Nanobody changes against a bacterial DUF1858 domain

The surface this nanobody covers on its target, a bacterial DUF1858 domain-containing protein, is formed by the end of one helix and a nearby loop with its flanking helices. All structures and binding outcomes here are computed predictions, and none has been measured in an experiment.

Target sequence: MKLPITGDTLIEDVVRAYPKSVSVFLEFGIRAIVCGDVIWGTIKDEAERVGADLEKLLEALNKLTEERQIPTI

Starting nanobody: QVQLQESGGGLVQPGGSLTLSCAASGYTFSDYAHGWFRQAPGKENEGVAAISPGGKYTTYADSVKGRFTISRDNAKDTVYLRMNSLKPEDTAIYYCASLRGFTRKASAGYYWGQGTQVTVSS

Structure prediction before any mutation:
């Protein structure tokens, strides 16, 4: 998946690469998974539909790409 | 019946503090972002602060950053605005609103309170 995440990035691609993104989308009013399927479309289009702040959403999503998988015991 | 009721406004001296509360009823409070908006005479409505449904994200107008703190208690269906270091420029009617999405734009307002007056004067 190409980085950084932008308004033209597909929601499906973000959710597949970063499963924690589902909770970020929900905090912005976006239900990324409906009936077990990831919704299609771009982040920009869905943010506009619900009236969410796109710039803040992209900031939050791109912070996920900076998190590393921490090895556990 | 949906209700949003602000409280905690009043008259305070410059440099003082107030905490506003907004009690919600009649809808699923935890499903919505919430915000505080203010309108002074002759000025446009300004989005002061907003908080996401779970409380994980907050945003503030530049004019209040470092002085105001938005918070929420989903068990009490209440959103708060703690205002410190108040200035005469903060004088306005303050409204709380539920928001369809997490933003400070008033156009995203879904349910609105009646407002509470905050006056900062010597």
């Amino acid at each position: 998946m190409k980085l950084p995440i932008t308004g033209d990035t597909l929601i499906e691609d973000v959710v597949r690469a970063y499963p924690k993104s589902v909770s970020v989308f929900l905090e912005f009013g976006i239900r990324a998974i409906v009936c077990g399927d990831v919704i299609w479309g771009t982040i920009k289009d869905e943010a506009e539909r619900v009236g969410a702040d796109l710039e803040k959403l992209l900031e939050a999503l791109n912070k996920l790409t900076e998190e590393r998988q921490i090895p556990t015991i | 019946q949906v209700q949003l009721q602000e409280s905690g406004g009043g008259l305070v001296q410059p440099g003082g503090s107030l905490t506003l509360s907004c009690a919600a009823s009649g809808y699923t409070f935890s499903d919505y972002a919430h915000g505080w908006f203010r309108q002074a005479p002759g000025k446009e409505n300004e989005g002061v602060a907003a908080i996401s449904p779970g409380g994980k994200y907050t945003t503030y107008a530049d004019s209040v950053k470092g002085r105001f703190t938005i918070s929420r208690d989903n068990a009490k269906d209440t959103v708060y605005l703690r205002m410190n270091s108040l200035k005469p420029e903060d004088t306005a009617i303050y409204y709380c609103a539920s928001l369809r999405g997490f933003t400070r734009k008033a156009s995203a307002g879904y349910y609105w309170g009646q407002g509470t007056q905050v006056t900062v004067s010597s």

Residues are numbered sequentially along each chain, not by an antibody scheme. At the start, the binder's CDR2 loop gathers around target Glu27, while its CDR3 loop lies against target Phe28 and the stretch from Val50 to Asp53. Every change is made in the binder, and each mutant is built on and compared with the reference, the best design so far.

1. With glycine 54 to serine and glycine 101 to arginine, the predicted grip on the target is far looser. In the reference, Gly54 in CDR2 makes a backbone hydrogen bond to target Glu27, and Gly101 in CDR3 pairs backbone to backbone with target Val50. The mutant has no reliable pose. A long arginine may crowd that close approach, but the two effects cannot be separated.

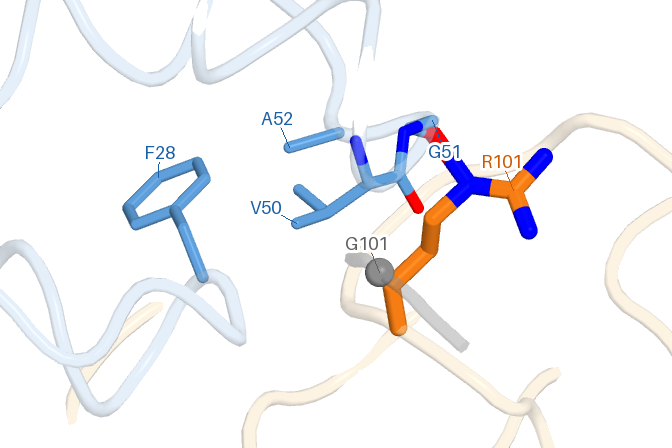
Glycine 101 to arginine near target Phe28 and Val50 to Ala52, with the old side chain gray, the new one orange and target residues blue. Only one of the repeated predictions is pictured each time, with dashes for its possible hydrogen bonds; the text follows the consensus of the predictions, so the two can differ.

2. Under phenylalanine 102 to methionine, predicted binding is impaired. Phe102 in CDR3 rests against target Phe28 and shares a backbone hydrogen bond with target Asp53. Methionine is hydrophobic but flexible, so it may be a poor substitute for a flat ring, although the modelled complex is too uncertain to show this.

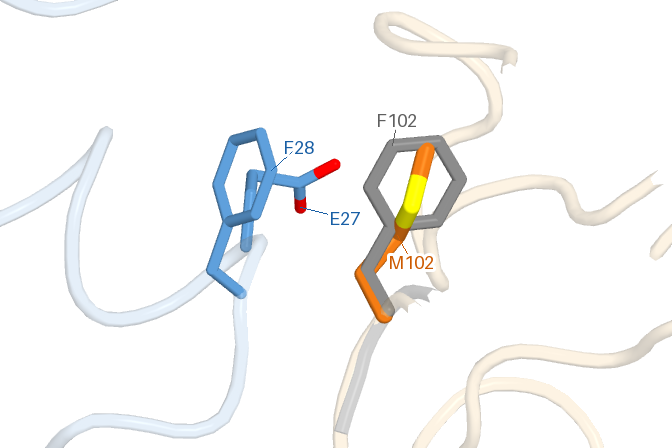
Phenylalanine 102 to methionine beside target Glu27 and Phe28.

3. The mutant with phenylalanine 102 to valine and threonine 103 to histidine is predicted to bind much less strongly than the reference. Valine removes the ring that meets target Phe28, while histidine enlarges a CDR3 residue lying against target Gly51, Ala52 and Asp53. No dependable pose emerges, and either change could be responsible.

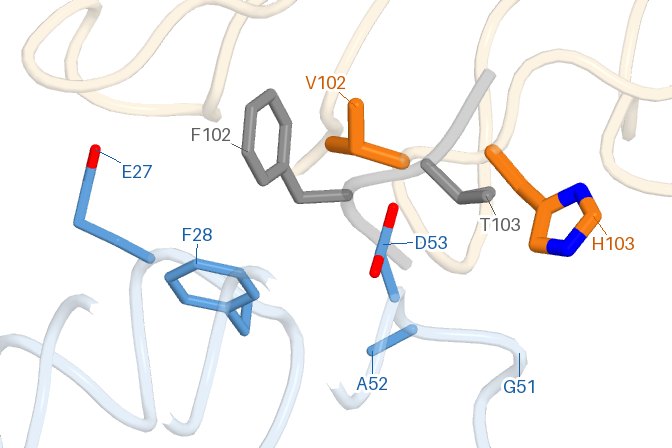
Phenylalanine 102 to valine and threonine 103 to histidine, overlaid on the reference pose near target Phe28 and Gly51 to Asp53.

4. The affinity computed for serine 52 to lysine trails that of the reference by a wide margin. Ser52 in CDR2 sits against target Glu27 and hydrogen bonds to it. Lysine offers an opposite charge, yet the mutant cannot be placed with confidence. The position probably suits a short hydroxyl better than a long chain.

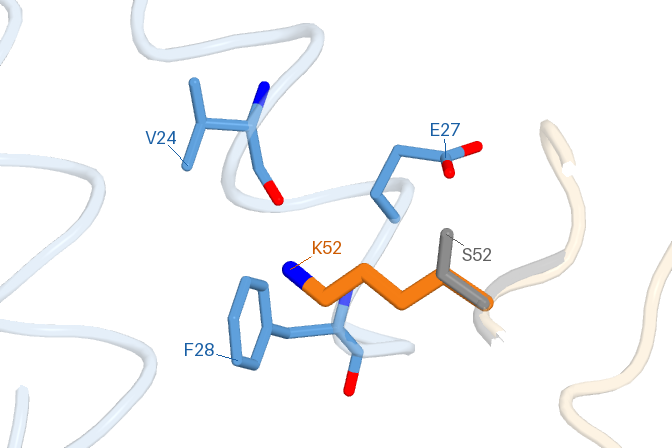
Serine 52 to lysine, overlaid on the reference pose near target Val24, Glu27 and Phe28.

5. For glycine 55 to histidine with arginine 100 to leucine, the computed verdict is strongly destabilizing for binding. Gly55 in CDR2 only grazes target Glu27, and Arg100 in CDR3 only brushes target Gly29 and Val50. Such faint contacts do not explain the loss of a clear pose. An altered loop shape is possible, but neither change is isolated.

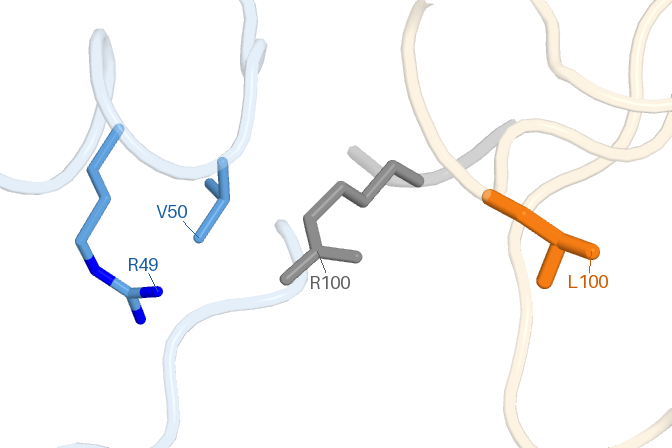
Arginine 100 to leucine, overlaid on the reference pose near target Arg49 and Val50.

6. As for phenylalanine 102 to leucine, the binder ends up with worse predicted binding. Leucine keeps a hydrophobic side chain opposite target Phe28, but its position is left unresolved. Together with methionine, this suggests that the contact depends on aromatic shape as well as on avoiding water.

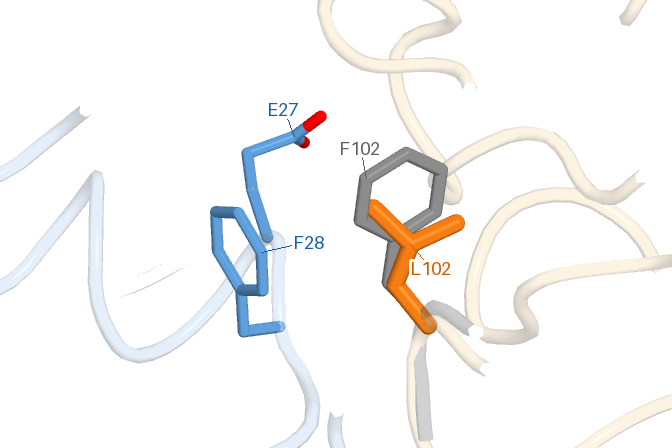
Phenylalanine 102 to leucine beside target Glu27 and Phe28.

7. With phenylalanine 102 to arginine, the modelled grip is looser than the reference's. Arginine could in principle pair with nearby target Glu27 or Asp53, but there is no trustworthy pose to support that. A charged side chain apparently fails to make up for the ring lost from target Phe28.

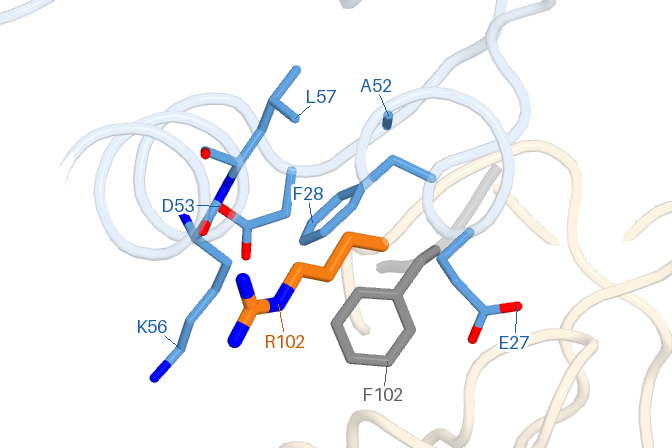
Phenylalanine 102 to arginine, overlaid on the reference pose near target Glu27, Phe28, Asp53 and Lys56.

8. Under tyrosine 57 to histidine, predicted binding is severely impaired. Tyr57 in CDR2 spans two helices, touching target Glu27 and Phe28 on one and Ala60 on the other. The mutant has no settled pose, and its smaller, more polar ring may cover this partly hydrophobic patch poorly.

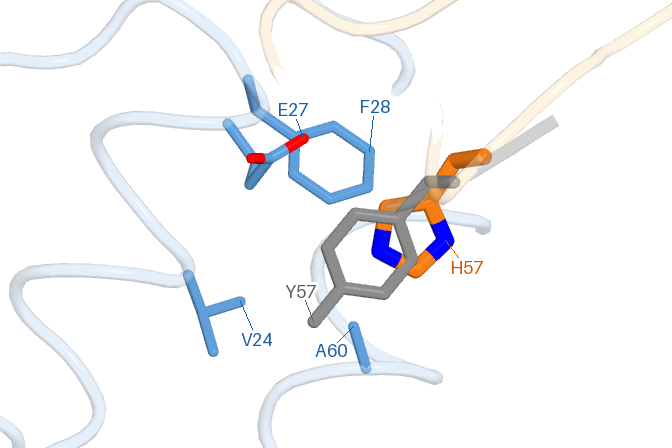
Tyrosine 57 to histidine near target Val24, Glu27, Phe28 and Ala60.

9. The proline 53 to lysine mutant is expected to bind far less strongly than the reference. Pro53 in CDR2 lies against target Glu27, whereas the lysine mutant gives no firm placement. As at position 52, a positive charge near the glutamate is not enough, perhaps because this spot prefers nonpolar contact.

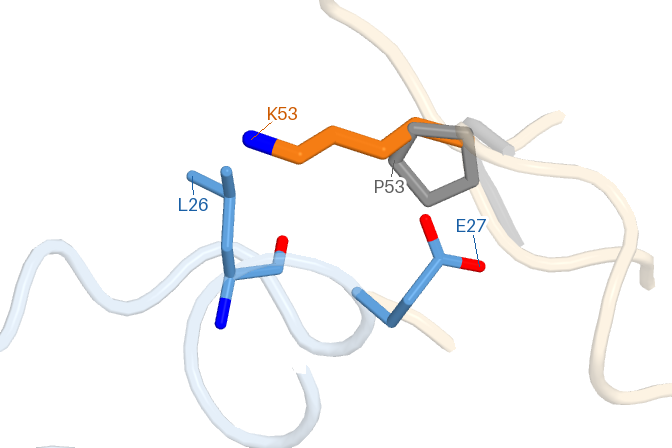
Proline 53 to lysine, overlaid on the reference pose near target Leu26 and Glu27.

10. The predicted affinity with glycine 101 to glutamate falls far short of the reference's. The backbone bond to target Val50 can no longer be confirmed, since the pose is uncertain. Both charges have now been tried here, arginine as part of a pair, and a shared explanation would be too little room for a long side chain.

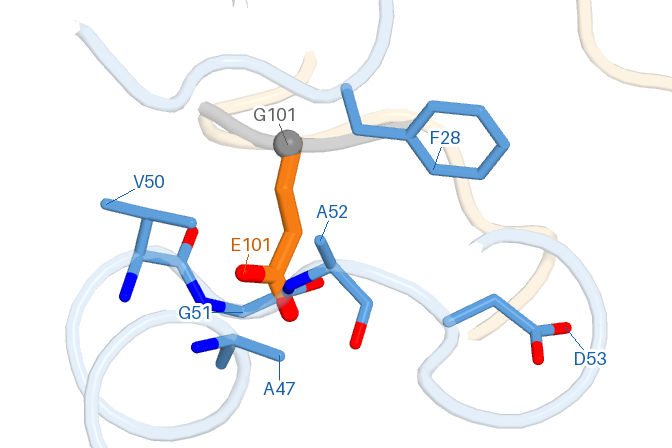
Glycine 101 to glutamate, overlaid on the reference pose near target Phe28 and Val50 to Asp53.

11. For tyrosine 57 to aspartate, the computed verdict is destabilizing for binding. Aspartate gives up the ring covering target Phe28 and Ala60 and could bring a negative charge close to target Glu27. Without a reliable pose, it is unclear why it costs less than histidine.

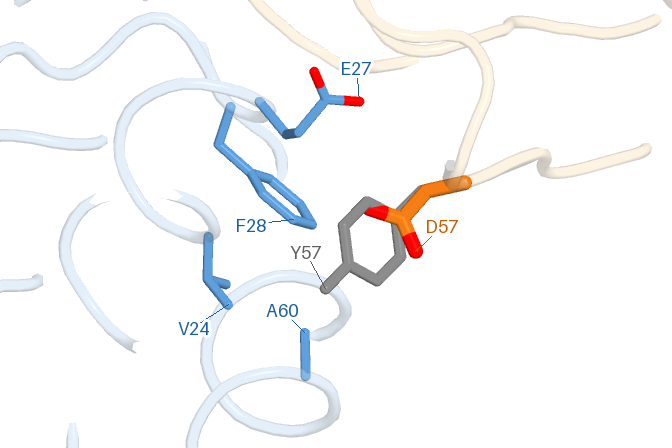
Tyrosine 57 to aspartate, overlaid on the reference pose near target Val24, Glu27, Phe28 and Ala60.

12. As for tyrosine 57 to glycine, predicted binding ends up much worse. No side chain remains to reach target Glu27, Phe28 or Ala60, and the complex is poorly defined. All three replacements are smaller than tyrosine, which points to lost surface coverage as the common problem.

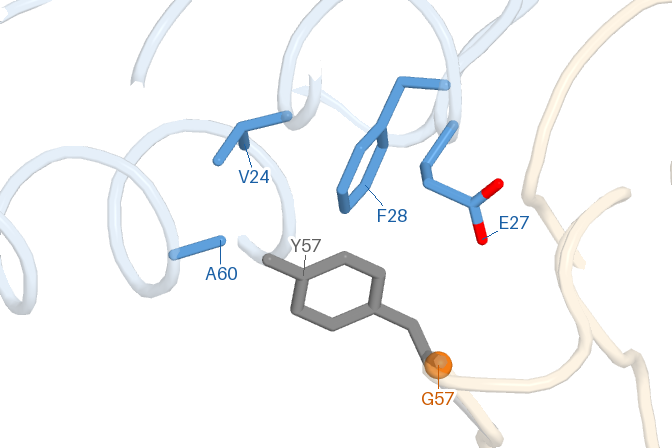
Tyrosine 57 to glycine, overlaid on the reference pose near target Val24, Glu27, Phe28 and Ala60.

13. With glycine 54 to leucine, the predicted grip is far tighter. Leu54 keeps the backbone hydrogen bond to target Glu27 and adds packing against that residue. Glutamate has a nonpolar stem beneath its charged tip, and leucine may cover that stem while sheltering the bond from water. Glycine is thus not required here, and this mutant becomes the reference.

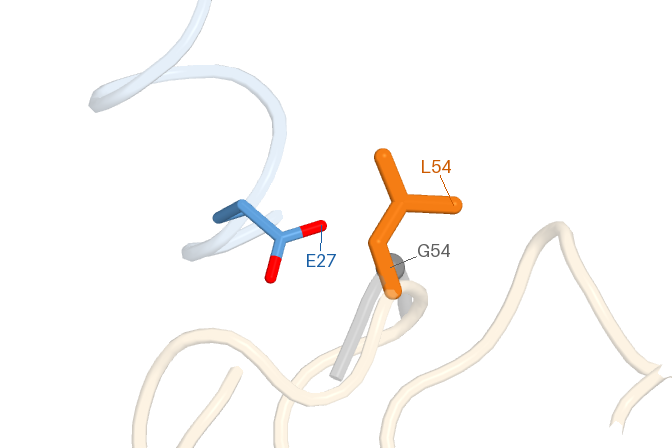
Glycine 54 to leucine beside target Glu27.

14. Under proline 53 to leucine, predicted binding is improved. Proline touches only target Glu27, while Leu53 also reaches target Leu26 and Gly29 and forms a backbone-to-backbone hydrogen bond with Glu27. Binder Gly55 gains a backbone bond to Glu27 too, and binder Asp31 in CDR1 gains a salt bridge with target Arg31. Replacing proline frees a backbone NH, but so does lysine, so leucine's hydrophobic shape probably matters as well. The change is kept alongside Leu54.

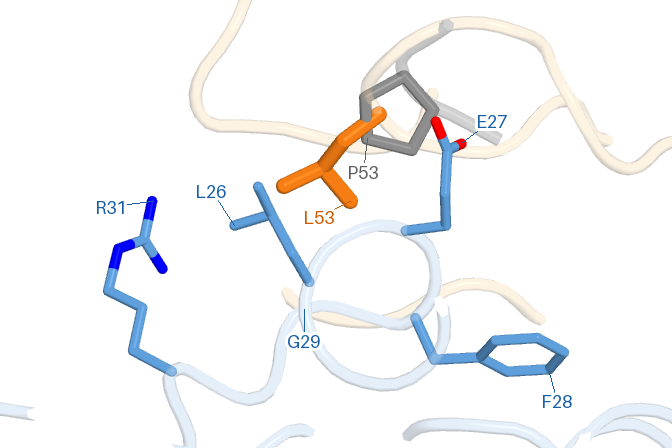
Proline 53 to leucine near target Leu26 to Gly29 and Arg31.

15. The arginine 100 to glutamine mutant is predicted to bind about as strongly as the reference. Arg100 only skims target Phe28, Gly29 and Val50, while glutamine settles against Val50. That contact brings no clear gain, and the positive charge appears dispensable. The reference keeps arginine.

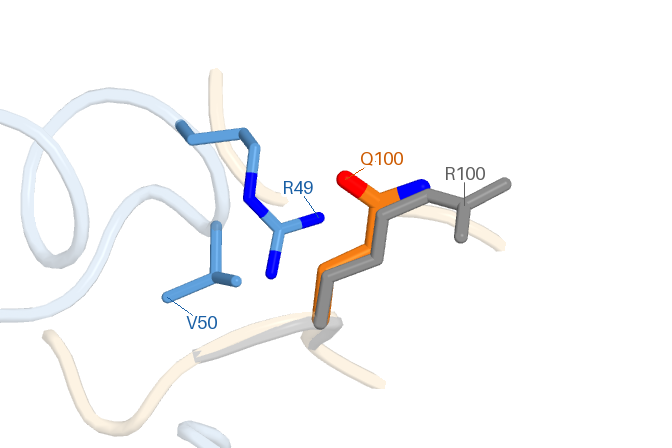
Arginine 100 to glutamine near target Arg49 and Val50.

16. The affinity computed for leucine 53 to arginine with leucine 54 to isoleucine lies far below the reference's. The two leucines pack around target Leu26, Glu27 and Gly29, and the mutant has no convincing pose. Arginine recalls the lysine tried at 53, while isoleucine branches next to a backbone that bonds to Glu27. Either could disturb the loop, and both leucines stay.

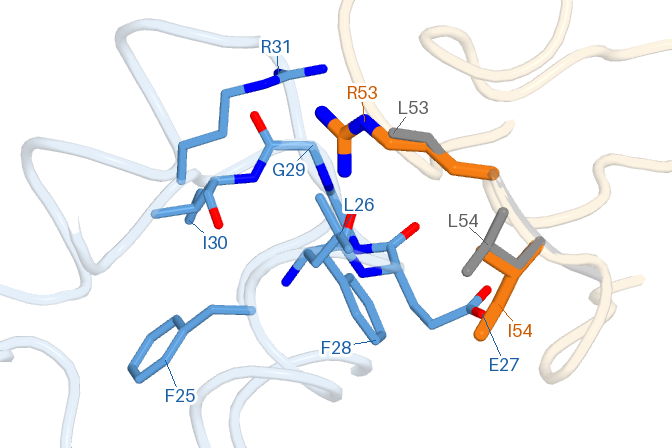
Leucine 53 to arginine and leucine 54 to isoleucine, overlaid on the reference pose near target Phe25 to Arg31.

17. For glycine 109 to alanine with tyrosine 110 to aspartate, the computed verdict is stabilizing for binding. Neither CDR3 position holds a steady target contact before or after. Elsewhere, binder Leu53 gains another backbone hydrogen bond to target Glu27, and binder Arg100 and Thr103 now pack against target Val50 and Gly51, respectively. The effect is presumably indirect, perhaps through the shape of CDR3, and cannot be assigned to either change alone. Both join the reference.

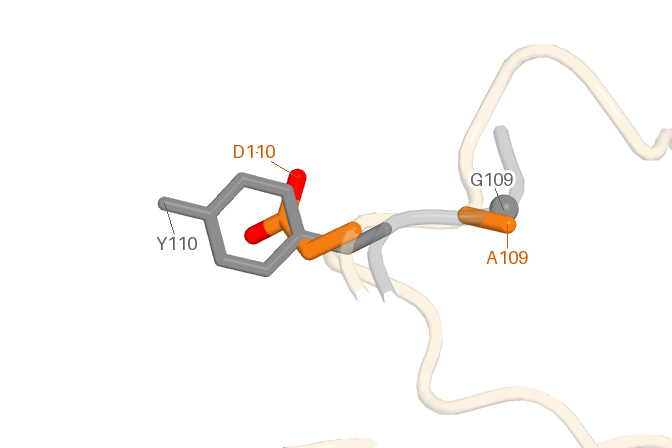
Glycine 109 to alanine and tyrosine 110 to aspartate, with no target residue close enough to draw.

18. As for lysine 56 to serine, predicted binding ends up about the same. Ser56 in CDR2 retains lysine's backbone bond and packing with target Glu27 and adds a further hydrogen bond to it. However, binder Leu53 loses its extra bond to Glu27, and binder Arg100 loses its packing on target Val50. The gain and losses may cancel, and the reference keeps lysine.

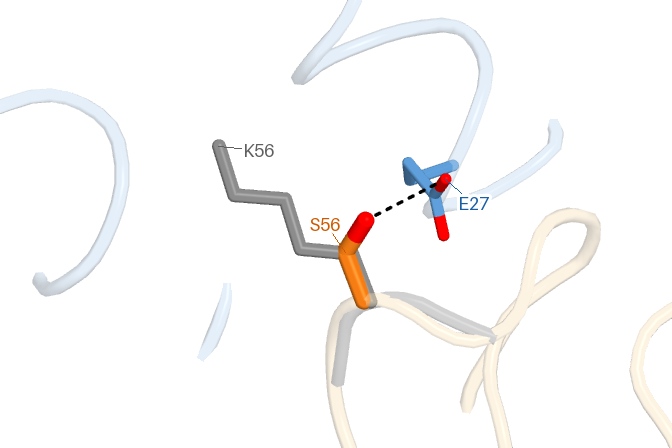
Lysine 56 to serine beside target Glu27.

19. With phenylalanine 102 to methionine, now made in the updated reference, the predicted grip is looser. This time the pose is clear, and Met102 keeps the backbone bonds to target Phe28 and Asp53 as well as the packing on Phe28. The contacts alone therefore do not explain the loss, though a ring plausibly fits against Phe28 more closely. Phenylalanine stays.

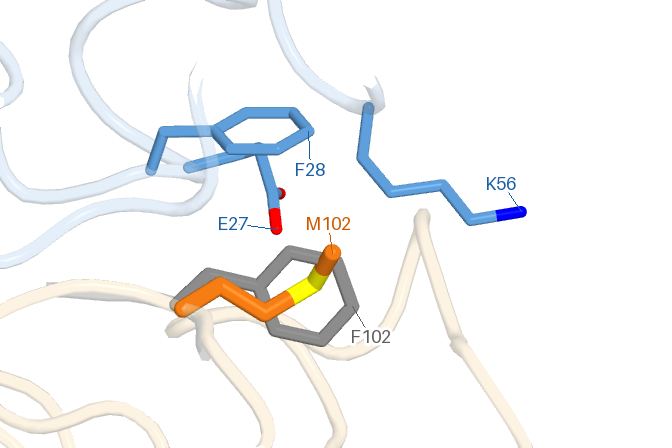
Phenylalanine 102 to methionine near target Glu27, Phe28 and Lys56.

The best design overall is the mutant from paragraph 17, carrying Leu53, Leu54, Ala109 and Asp110. Its interface is modelled with confidence, and it is predicted to bind far better than the starting nanobody.

Final nanobody: QVQLQESGGGLVQPGGSLTLSCAASGYTFSDYAHGWFRQAPGKENEGVAAISLLGKYTTYADSVKGRFTISRDNAKDTVYLRMNSLKPEDTAIYYCASLRGFTRKASAADYWGQGTQVTVSS

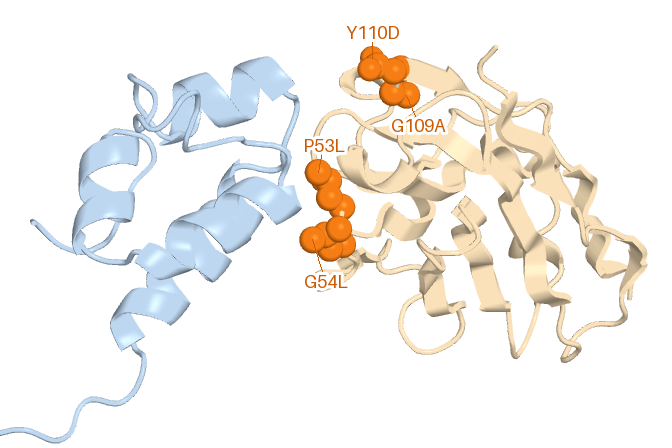
The whole final complex, with the target pale blue, the binder pale orange and side chains that differ from the start as orange spheres.

The predictions favor a binder that wraps target Glu27 and covers target Phe28. Around Glu27, they favor the small hydroxyl of binder Ser52, backbone hydrogen bonds from binder residues 53 to 56, and leucines at 53 and 54, the first extending to target Leu26 and Gly29. Against Phe28, they favor the large aromatic rings of binder Tyr57 and Phe102. Along the target loop, the favored design keeps binder Gly101 close to the Val50 backbone and binder Thr103 against Gly51 and Ala52. At the edges, binder Asp31 pairs with target Arg31 and binder Ala108 touches target Gly51.

Binder positions 56 and 100 tolerate serine and glutamine, respectively, and the Ala109 and Asp110 pair is favored without touching the target. The predictions argue against long positive side chains at 52 or 53, long charged ones at 101, and replacing the ring at 57 or 102 with a smaller or non-aromatic side chain.